Engineer: The target is an HNH domain-containing protein: MDQEGLLFPKSGTKKKRKKHMKSILSGDQPGICYLCGSRQRIEDHHIFFGTGSRTKSEEYGMKAHLCADCHREGPEAVHRYREADLYLKRTAQRQFEKNHTRQQFREIFGKSYLE

The starting nanobody, numbered sequentially along its chain, is: ELQLVESGGGLVQAGGSLTVSCAASGFTVSNYETGWSRQAPGKERELVAYIYRPGITFYEDTVKGRFTISRDNAKNTLYLQMNSLKPEDTAMYYCARRGNDGSSKAYWGQGTQVTVSG

In silico complex, binder last:
């Protein structure tokens, strides 16, 4: 079964990931910084980290593509500038609540950013 | 070719209001982070306000509540509405756009002078 045989598909096998909803942020695209439009040094940003199930956060696409400058390094980076961080959280919550209740948001992500 | 052309600067008394504009060509303003910086004589250029691609805005602490950045996508133009102006707001105001490589503020205009007296 597991020898070194056919059950370790790490070589040549295409990674298969579940087709989840794309990022909850409308207009977020792989390879393009959501905030500034740069196409260089794109990183994954978790909008809600450590606030509930990681599986649920990933299922709902609570991520954005950000260049390193907007993510971590620049003076306006979401890790450095609270207003940018809060705007992303609020925007993601508004999109989530198009199909869910605020109570569901609180239960999954820990609190509401819209009240 | 990219151009950013600021206008609307001038002399205004303390407590007054002024709006500066930035006409952009060569790119669509809503596809990039754009904004305003300023430089007073003898000082380093500082960020004032900017707007991200999706429309999120932010402001330097000393202008919060007094300045409002906006854009008119149909005219491809940025605006900075400045209220409750103070003498320390006197500066050359520059429109800027984020560089394609993610570098901060890679494209700049020539600036428009705002002078606050009194």
């Amino acid at each position: 079964m597991d020898q070194e045989g056919l059950l370790f598909p790490k070589s040549g096998t295409k990674k298969k990931r579940k087709k989840h909803m794309k990022s909850i942020l409308s207009g977020d695209q792989p390879g393009i910084c959501y905030l500034c439009g740069s196409r260089q040094r794109i990183e994954d940003h978790h909008i809600f980290f450590g606030t509930g199930s990681r599986t649920k956060s990933e299922e709902y696409g609570m991520k954005a593509h950000l260049c390193a400058d907007c993510h971590r390094e620049g003076p306006e980076a979401v890790h450095r500038y609270r207003e940018a961080d809060l705007y992303l959280k609020r925007t993601a919550q508004r999109q989530f609540e198009k199909n869910h209740t605020r109570q569901q948001f609180r239960e999954i992500f820990g609190k509401s950013y819209l009240e | 070719e990219l151009q950013l052309v600021e206008s609307g600067g001038g002399l205004v008394q303390a407590g007054g209001s002024l709006t500066v504009s930035c006409a952009a060509s060569g790119f669509t303003v809503s596809n990039y982070e754009t904004g305003w910086s300023r430089q007073a004589p003898g000082k380093e250029r500082e960020l004032v306000a900017y707007i991200y691609r999706p429309g999120i805005t932010f402001y330097e602490d000393t202008v919060k509540g007094r300045f409002t950045i906006s854009r008119d996508n149909a005219k491809n133009t940025l605006y900075l509405q400045m209220n409750s102006l103070k003498p320390e707001d006197t500066a050359m105001y520059y429109c800027a756009r984020r560089g394609n490589d993610g570098s901060s503020k890679a494209y700049w205009g020539q600036g428009t002078q705002v002078t606050v007296s009194g």

Analyst: Every structure here, and every gain, loss or neutral effect, is a computational estimate rather than a measurement.

Engineer: What does Phe58Ile + Lys105Tyr do? In the binder, Phe58 of CDR2 rests against target Tyr81, while Lys105 of CDR3 has no steady contact.

Analyst: The pair is expected to enhance affinity and becomes the baseline. Ile58 lies against target Glu83, and Tyr105 still has no steady partner. Binder Tyr32 now meets target Gly37, and binder Arg53 touches target Tyr34 and hydrogen-bonds to the Gly27 backbone. Neither substitution can be credited alone.

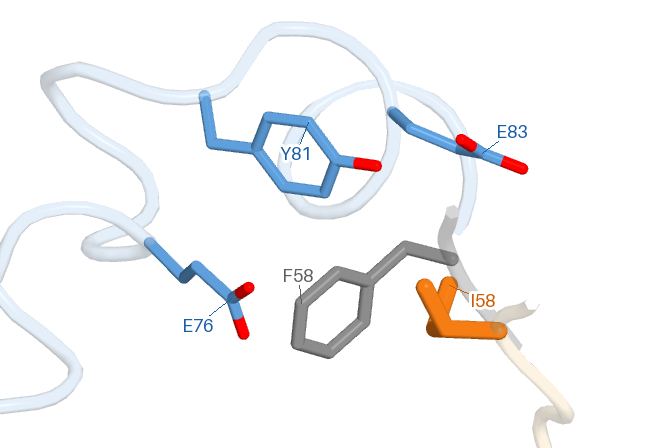
Phe58Ile, with the old side chain gray, the new one orange, and target Glu76, Tyr81 and Glu83 blue. Each close-up shows one of several predicted models, with close polar atoms joined by dashes; the text goes by what most predictions agree on, which may be fewer bonds.

Engineer: Binder Ile56, in CDR2, leans on Tyr87 in a target helix. How does Ile56Ala fare?

Analyst: Predicted binding is stronger, so this is the new baseline. Ala56 keeps the contact, and binder Tyr52 now reaches Tyr87 too. Binder Arg53 trades target Cys36 and Gly37 for Ile32. Isoleucine branches close to the backbone and may fit awkwardly here.

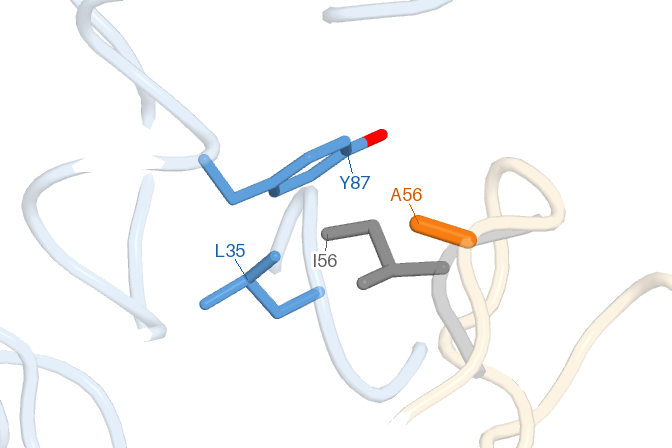
Ile56Ala beside target Leu35 and Tyr87.

Engineer: What about Tyr52Ile? That CDR2 tyrosine sits against target Leu35 and Tyr87.

Analyst: It gives a large predicted loss, with no reliable binding pose. The broad ring may provide packing, or support for the loop, that isoleucine cannot.

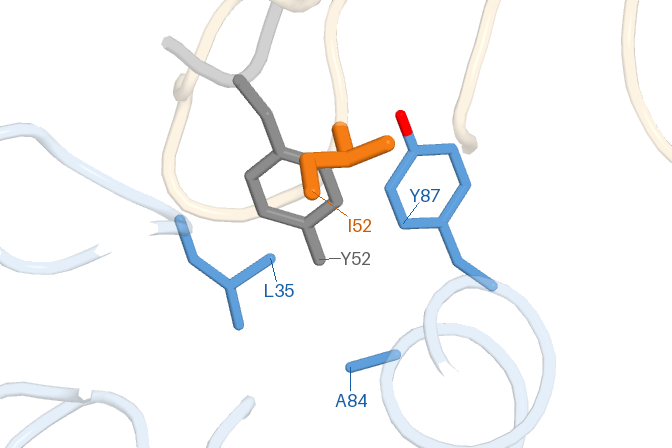
Tyr52Ile with target Leu35, Ala84 and Tyr87.

Engineer: Gly102 in CDR3 only grazes target Cys36, Ser38, Cys67 and Asp69. What happens with Gly102Tyr?

Analyst: It is computed to be unfavorable. Tyr102 lies against target Asp69 and Glu73, while binder Arg53 loses target Ile32. Glycine's small size or flexibility may be worth more than the added contact.

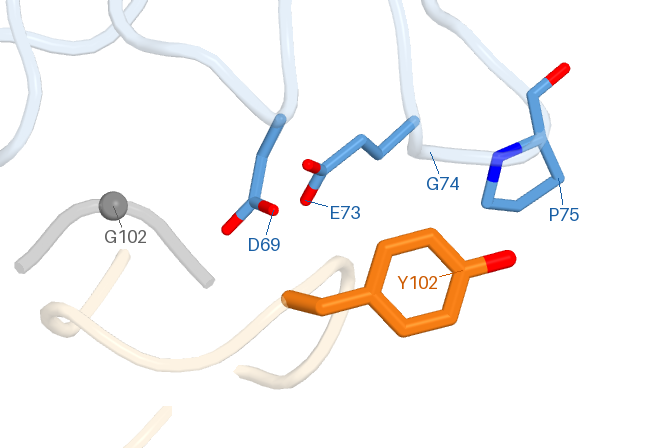
Gly102Tyr near target Asp69, Glu73, Gly74 and Pro75, with the old binder overlaid on the new pose.

Engineer: And Pro54Arg? This CDR2 proline nestles against target Tyr34, Leu35 and Tyr87.

Analyst: Predicted binding is much weaker, and the binder cannot be placed with confidence. A long, charged side chain probably suits this largely hydrophobic patch poorly, and the loop also gives up proline's rigidity.

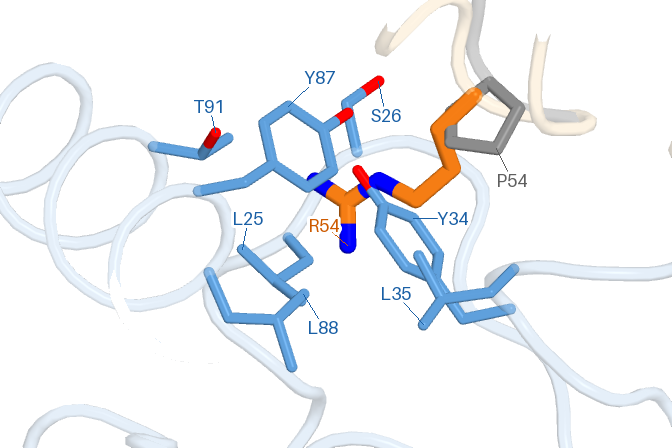
Pro54Arg overlaid on the baseline pose, near target Tyr34, Leu35 and Tyr87.

Engineer: Consider Glu33Met + Tyr52Ile. Glu33 in CDR1 touches target Cys36 and shares a backbone hydrogen bond with it, while binder Tyr52 contacts target Leu35 and Tyr87.

Analyst: This design is expected to reduce affinity sharply. Met33 touches target Cys36 and Glu76 without the backbone bond, and Ile52 keeps the tyrosine's partners. Binder Tyr50 loses its hydrogen bond to target Glu76, and binder Tyr32 leaves target Gly37. Tyr52Ile is already very unfavorable alone, so methionine's own effect is unclear.

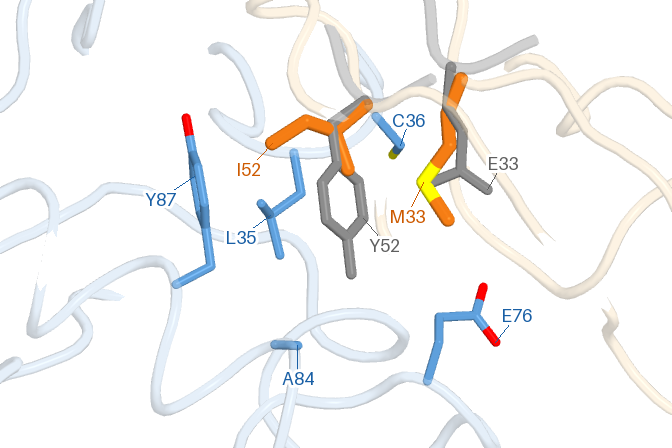
Glu33Met + Tyr52Ile with target Leu35, Cys36, Glu76, Ala84 and Tyr87.

Engineer: What does Ala56Trp do, where the binder's alanine touches only target Tyr87?

Analyst: It brings a predicted gain and becomes the baseline. Trp56 spans target Glu83, Ala84 and Tyr87, although binder Tyr52 loses Tyr87 and binder Arg53 loses target Ile32. The flat indole ring probably helps by covering a stretch of helix that a methyl group cannot reach.

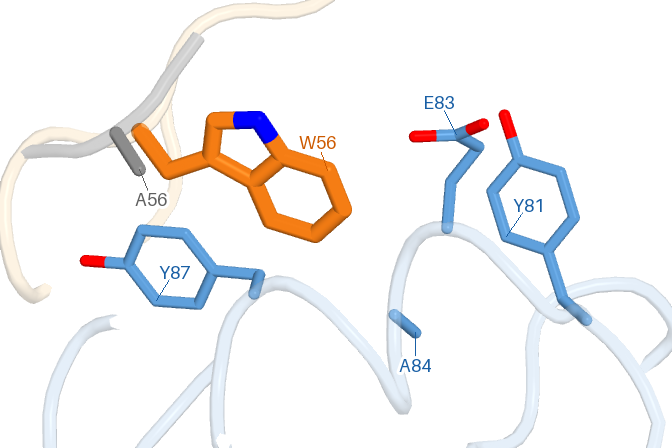
Ala56Trp with target Tyr81, Glu83, Ala84 and Tyr87.

Engineer: How about Trp56Ser, replacing that ring on target Glu83, Ala84 and Tyr87?

Analyst: The predicted loss is large. Ser56 touches and hydrogen-bonds to Tyr87 but misses the other two, and binder Pro54 loses target Leu35. A small polar contact apparently cannot replace the surface that tryptophan buries.

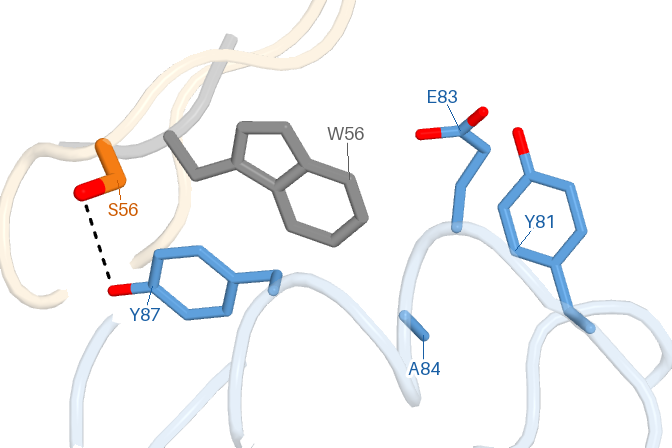
Trp56Ser with target Tyr81, Glu83, Ala84 and Tyr87.

Engineer: Tyr32 in CDR1 rests on target Gly37. Arg98 in CDR3 touches target Cys36 and forms a salt bridge with Asp69. What comes of Tyr32Val + Arg98Pro?

Analyst: Predicted binding is far weaker, and no dependable pose emerges. Proline cannot make the salt bridge and may distort CDR3, while valine has less reach than tyrosine. Either substitution, or both, could be responsible.

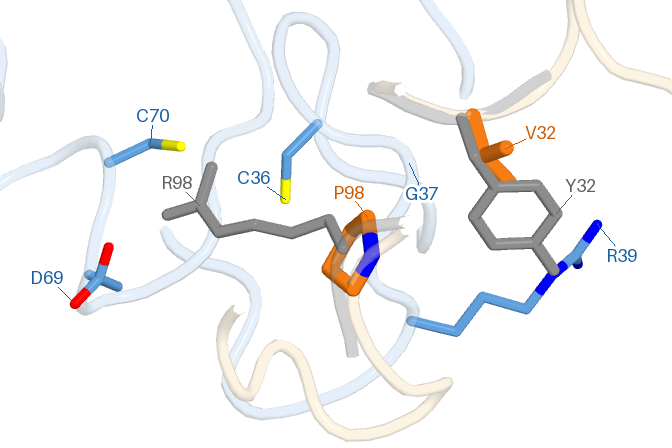
Tyr32Val + Arg98Pro overlaid on the baseline pose, near target Cys36, Gly37 and Asp69.

Engineer: And Arg98Glu + Ser103Asp? Binder Arg98 pairs with target Asp69, which Ser103 in CDR3 just brushes.

Analyst: The combination is computed to be strongly unfavorable, leaving the pose uncertain. Two new negative charges near an aspartate plausibly turn attraction into repulsion, though their effects cannot be separated.

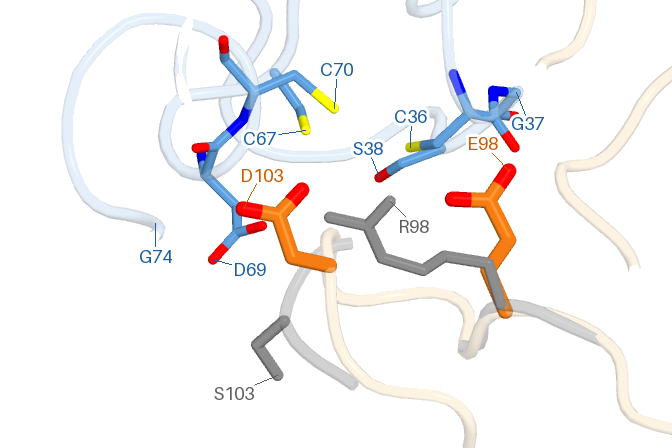
Arg98Glu + Ser103Asp overlaid on the baseline pose, near target Cys36, Cys67 and Asp69.

Engineer: What about Trp56Val + Gly99Glu? Binder Trp56 covers target Glu83, Ala84 and Tyr87, and Gly99 in CDR3 has no lasting contact.

Analyst: This is expected to reduce affinity greatly, and there is no trustworthy pose to inspect. Valine may cover the helix poorly, and glutamate may strain CDR3, but this design does not distinguish the two explanations.

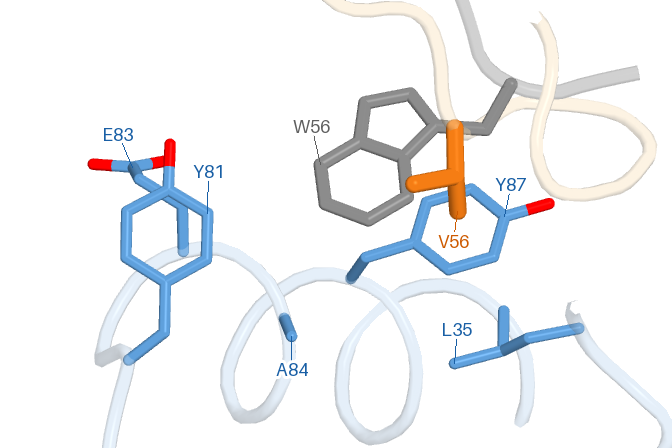
Trp56Val overlaid on the baseline pose, near target Glu83, Ala84 and Tyr87.

Engineer: Arg53 in CDR2 hydrogen-bonds to the target backbone at Gly27, Cys33 and Tyr34, and its own backbone pairs with that of Leu35. Binder Trp56 lies on the helix. How does Arg53Trp + Trp56Phe compare?

Analyst: It shows a large predicted loss, without a confident placement. Tryptophan cannot reproduce arginine's spread of hydrogen bonds, which is a plausible cause, although the smaller ring at position 56 may contribute.

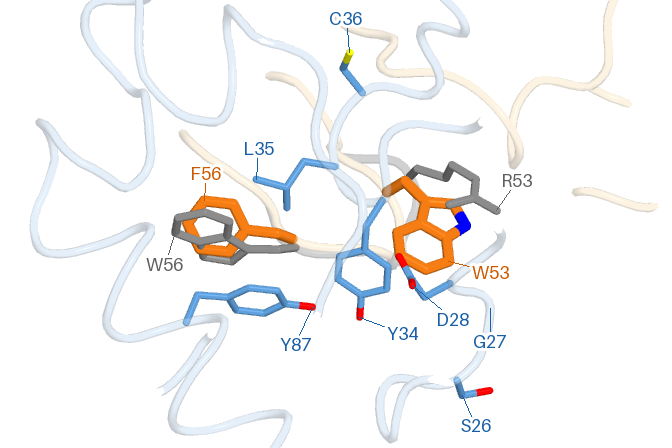
Arg53Trp + Trp56Phe overlaid on the baseline pose, near target Gly27, Tyr34, Leu35 and Tyr87.

Engineer: In this baseline, binder Tyr52 touches only target Leu35. What does Tyr52Glu give?

Analyst: Predicted binding is much weaker, with no well-defined complex. A carboxylate is a poor partner for leucine. Since hydrophobic isoleucine also fares badly here, the ring's shape probably matters as well.

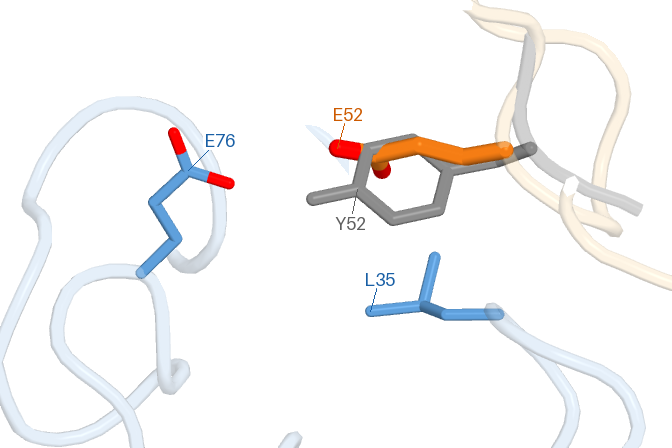
Tyr52Glu overlaid on the baseline pose, near target Leu35 and Glu76.

Engineer: How does Gly102Tyr behave with Trp56 in the binder? The glycine still skims target Cys36, Ser38, Cys67 and Asp69.

Analyst: Here the predicted loss is large. Tyr102 contacts target Asp69, and the hydrogen bond from binder Tyr50 to target Glu76 disappears. The ring is unfavorable in both backgrounds, perhaps because accommodating it disturbs contacts elsewhere.

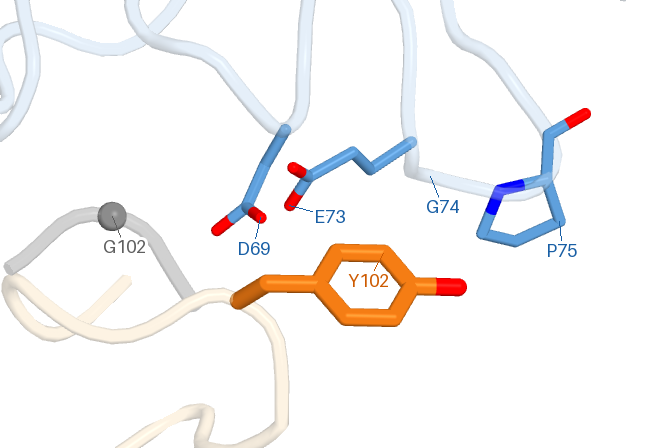
Gly102Tyr near target Asp69, Glu73, Gly74 and Pro75, with the old binder overlaid on the new pose.

Engineer: And Ser103Tyr, where the binder's serine makes only glancing contact with target Asp69?

Analyst: It is expected to reduce affinity. Tyr103 hydrogen-bonds to target Arg41 and Glu73 and lies against Arg41 and Asp69, while binder Arg53 gains target Gly37. These added contacts do not explain the loss.

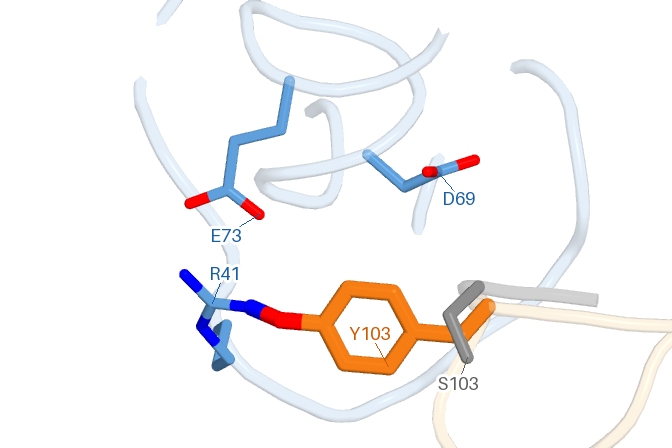
Ser103Tyr with target Arg41, Asp69 and Glu73.

Engineer: What happens with Pro54Gly, at the binder proline that meets target Tyr34, Leu35 and Tyr87?

Analyst: It is computed to be highly unfavorable. Gly54 scarcely reaches Tyr87. Neighboring binder Arg53 settles against target Leu35, Cys36 and Gly37 but loses its bond to Gly27. Together with the arginine variant, this suggests that proline both fills the patch and holds CDR2 in shape.

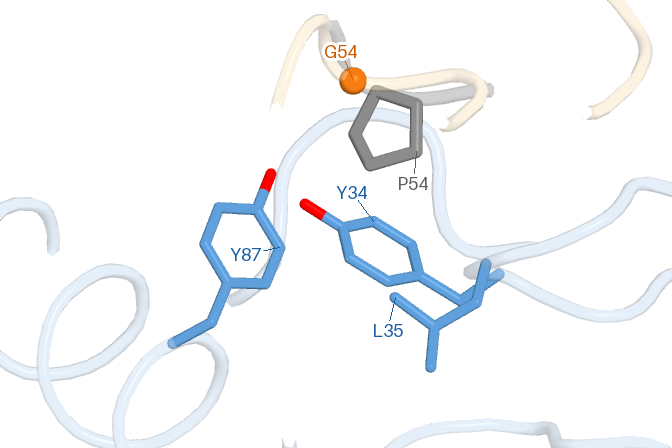
Pro54Gly with target Tyr34, Leu35 and Tyr87.

Engineer: What does Trp56Tyr do to the binder, given tryptophan's contacts with target Glu83, Ala84 and Tyr87?

Analyst: Predicted binding is essentially unchanged, and the baseline keeps Trp56. Tyr56 lies on Glu83 and Tyr87 and hydrogen-bonds to Glu83, but misses Ala84. Binder Tyr50 and Tyr52 add packing against target Glu76 and Tyr87, respectively. Another large aromatic ring seems able to do a similar job.

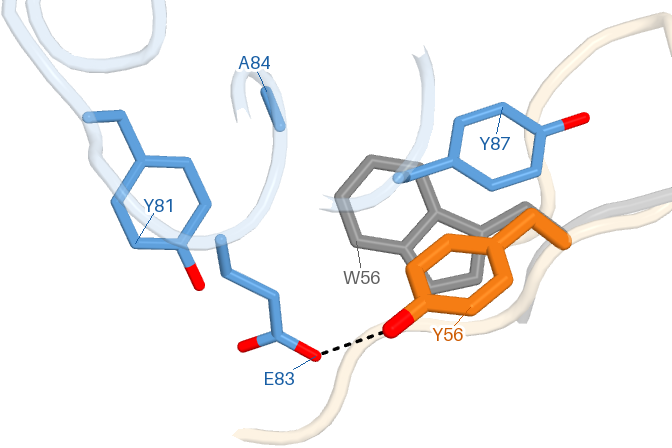
Trp56Tyr with target Tyr81, Glu83, Ala84 and Tyr87.

Engineer: Which design ranks best overall?

Analyst: The one carrying Ile56Trp + Phe58Ile + Lys105Tyr, whose predicted binding is far stronger than the starting nanobody's and whose interface is modelled with confidence. Its sequence is: ELQLVESGGGLVQAGGSLTVSCAASGFTVSNYETGWSRQAPGKERELVAYIYRPGWTIYEDTVKGRFTISRDNAKNTLYLQMNSLKPEDTAMYYCARRGNDGSSYAYWGQGTQVTVSG

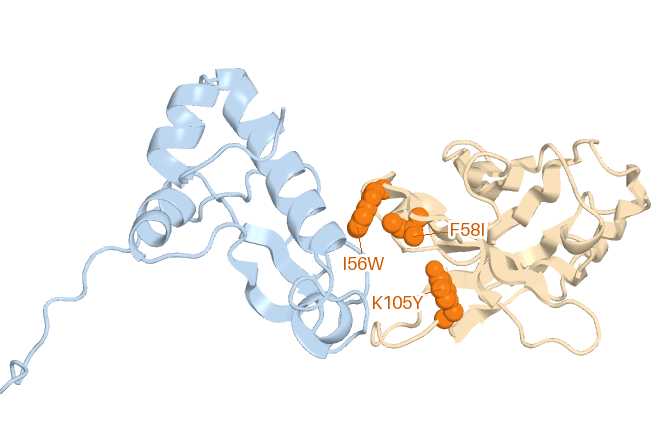
The whole complex, with the target pale blue, the binder pale orange and the side chains that differ from the start as orange spheres.

Engineer: What does this target want from a binder?

Analyst: The predictions favor a CDR2 that grips both the target loop around Tyr34 and Leu35 and the helix from Glu83 to Tyr87. In the binder, that means an aromatic Tyr52, Arg53 to hydrogen-bond with the target backbone, a compact, rigid Pro54, and tryptophan or tyrosine at 56. Around this core, binder Tyr32 and Glu33 meet target Gly37 and Cys36, binder Tyr50 bonds to target Glu76, and binder Arg98 pairs with target Asp69. The case for Tyr32, Glu33 and both arginines rests on contacts and paired substitutions, and that for Tyr50 on contacts alone. Ile58 and Tyr105 are supported only as a pair.

The predictions disfavor isoleucine or glutamate at binder position 52, arginine or glycine at 54, serine or isoleucine at 56, tyrosine at 102 or 103, and probably acidic residues facing target Asp69. Extra contacts alone do not ensure stronger predicted binding.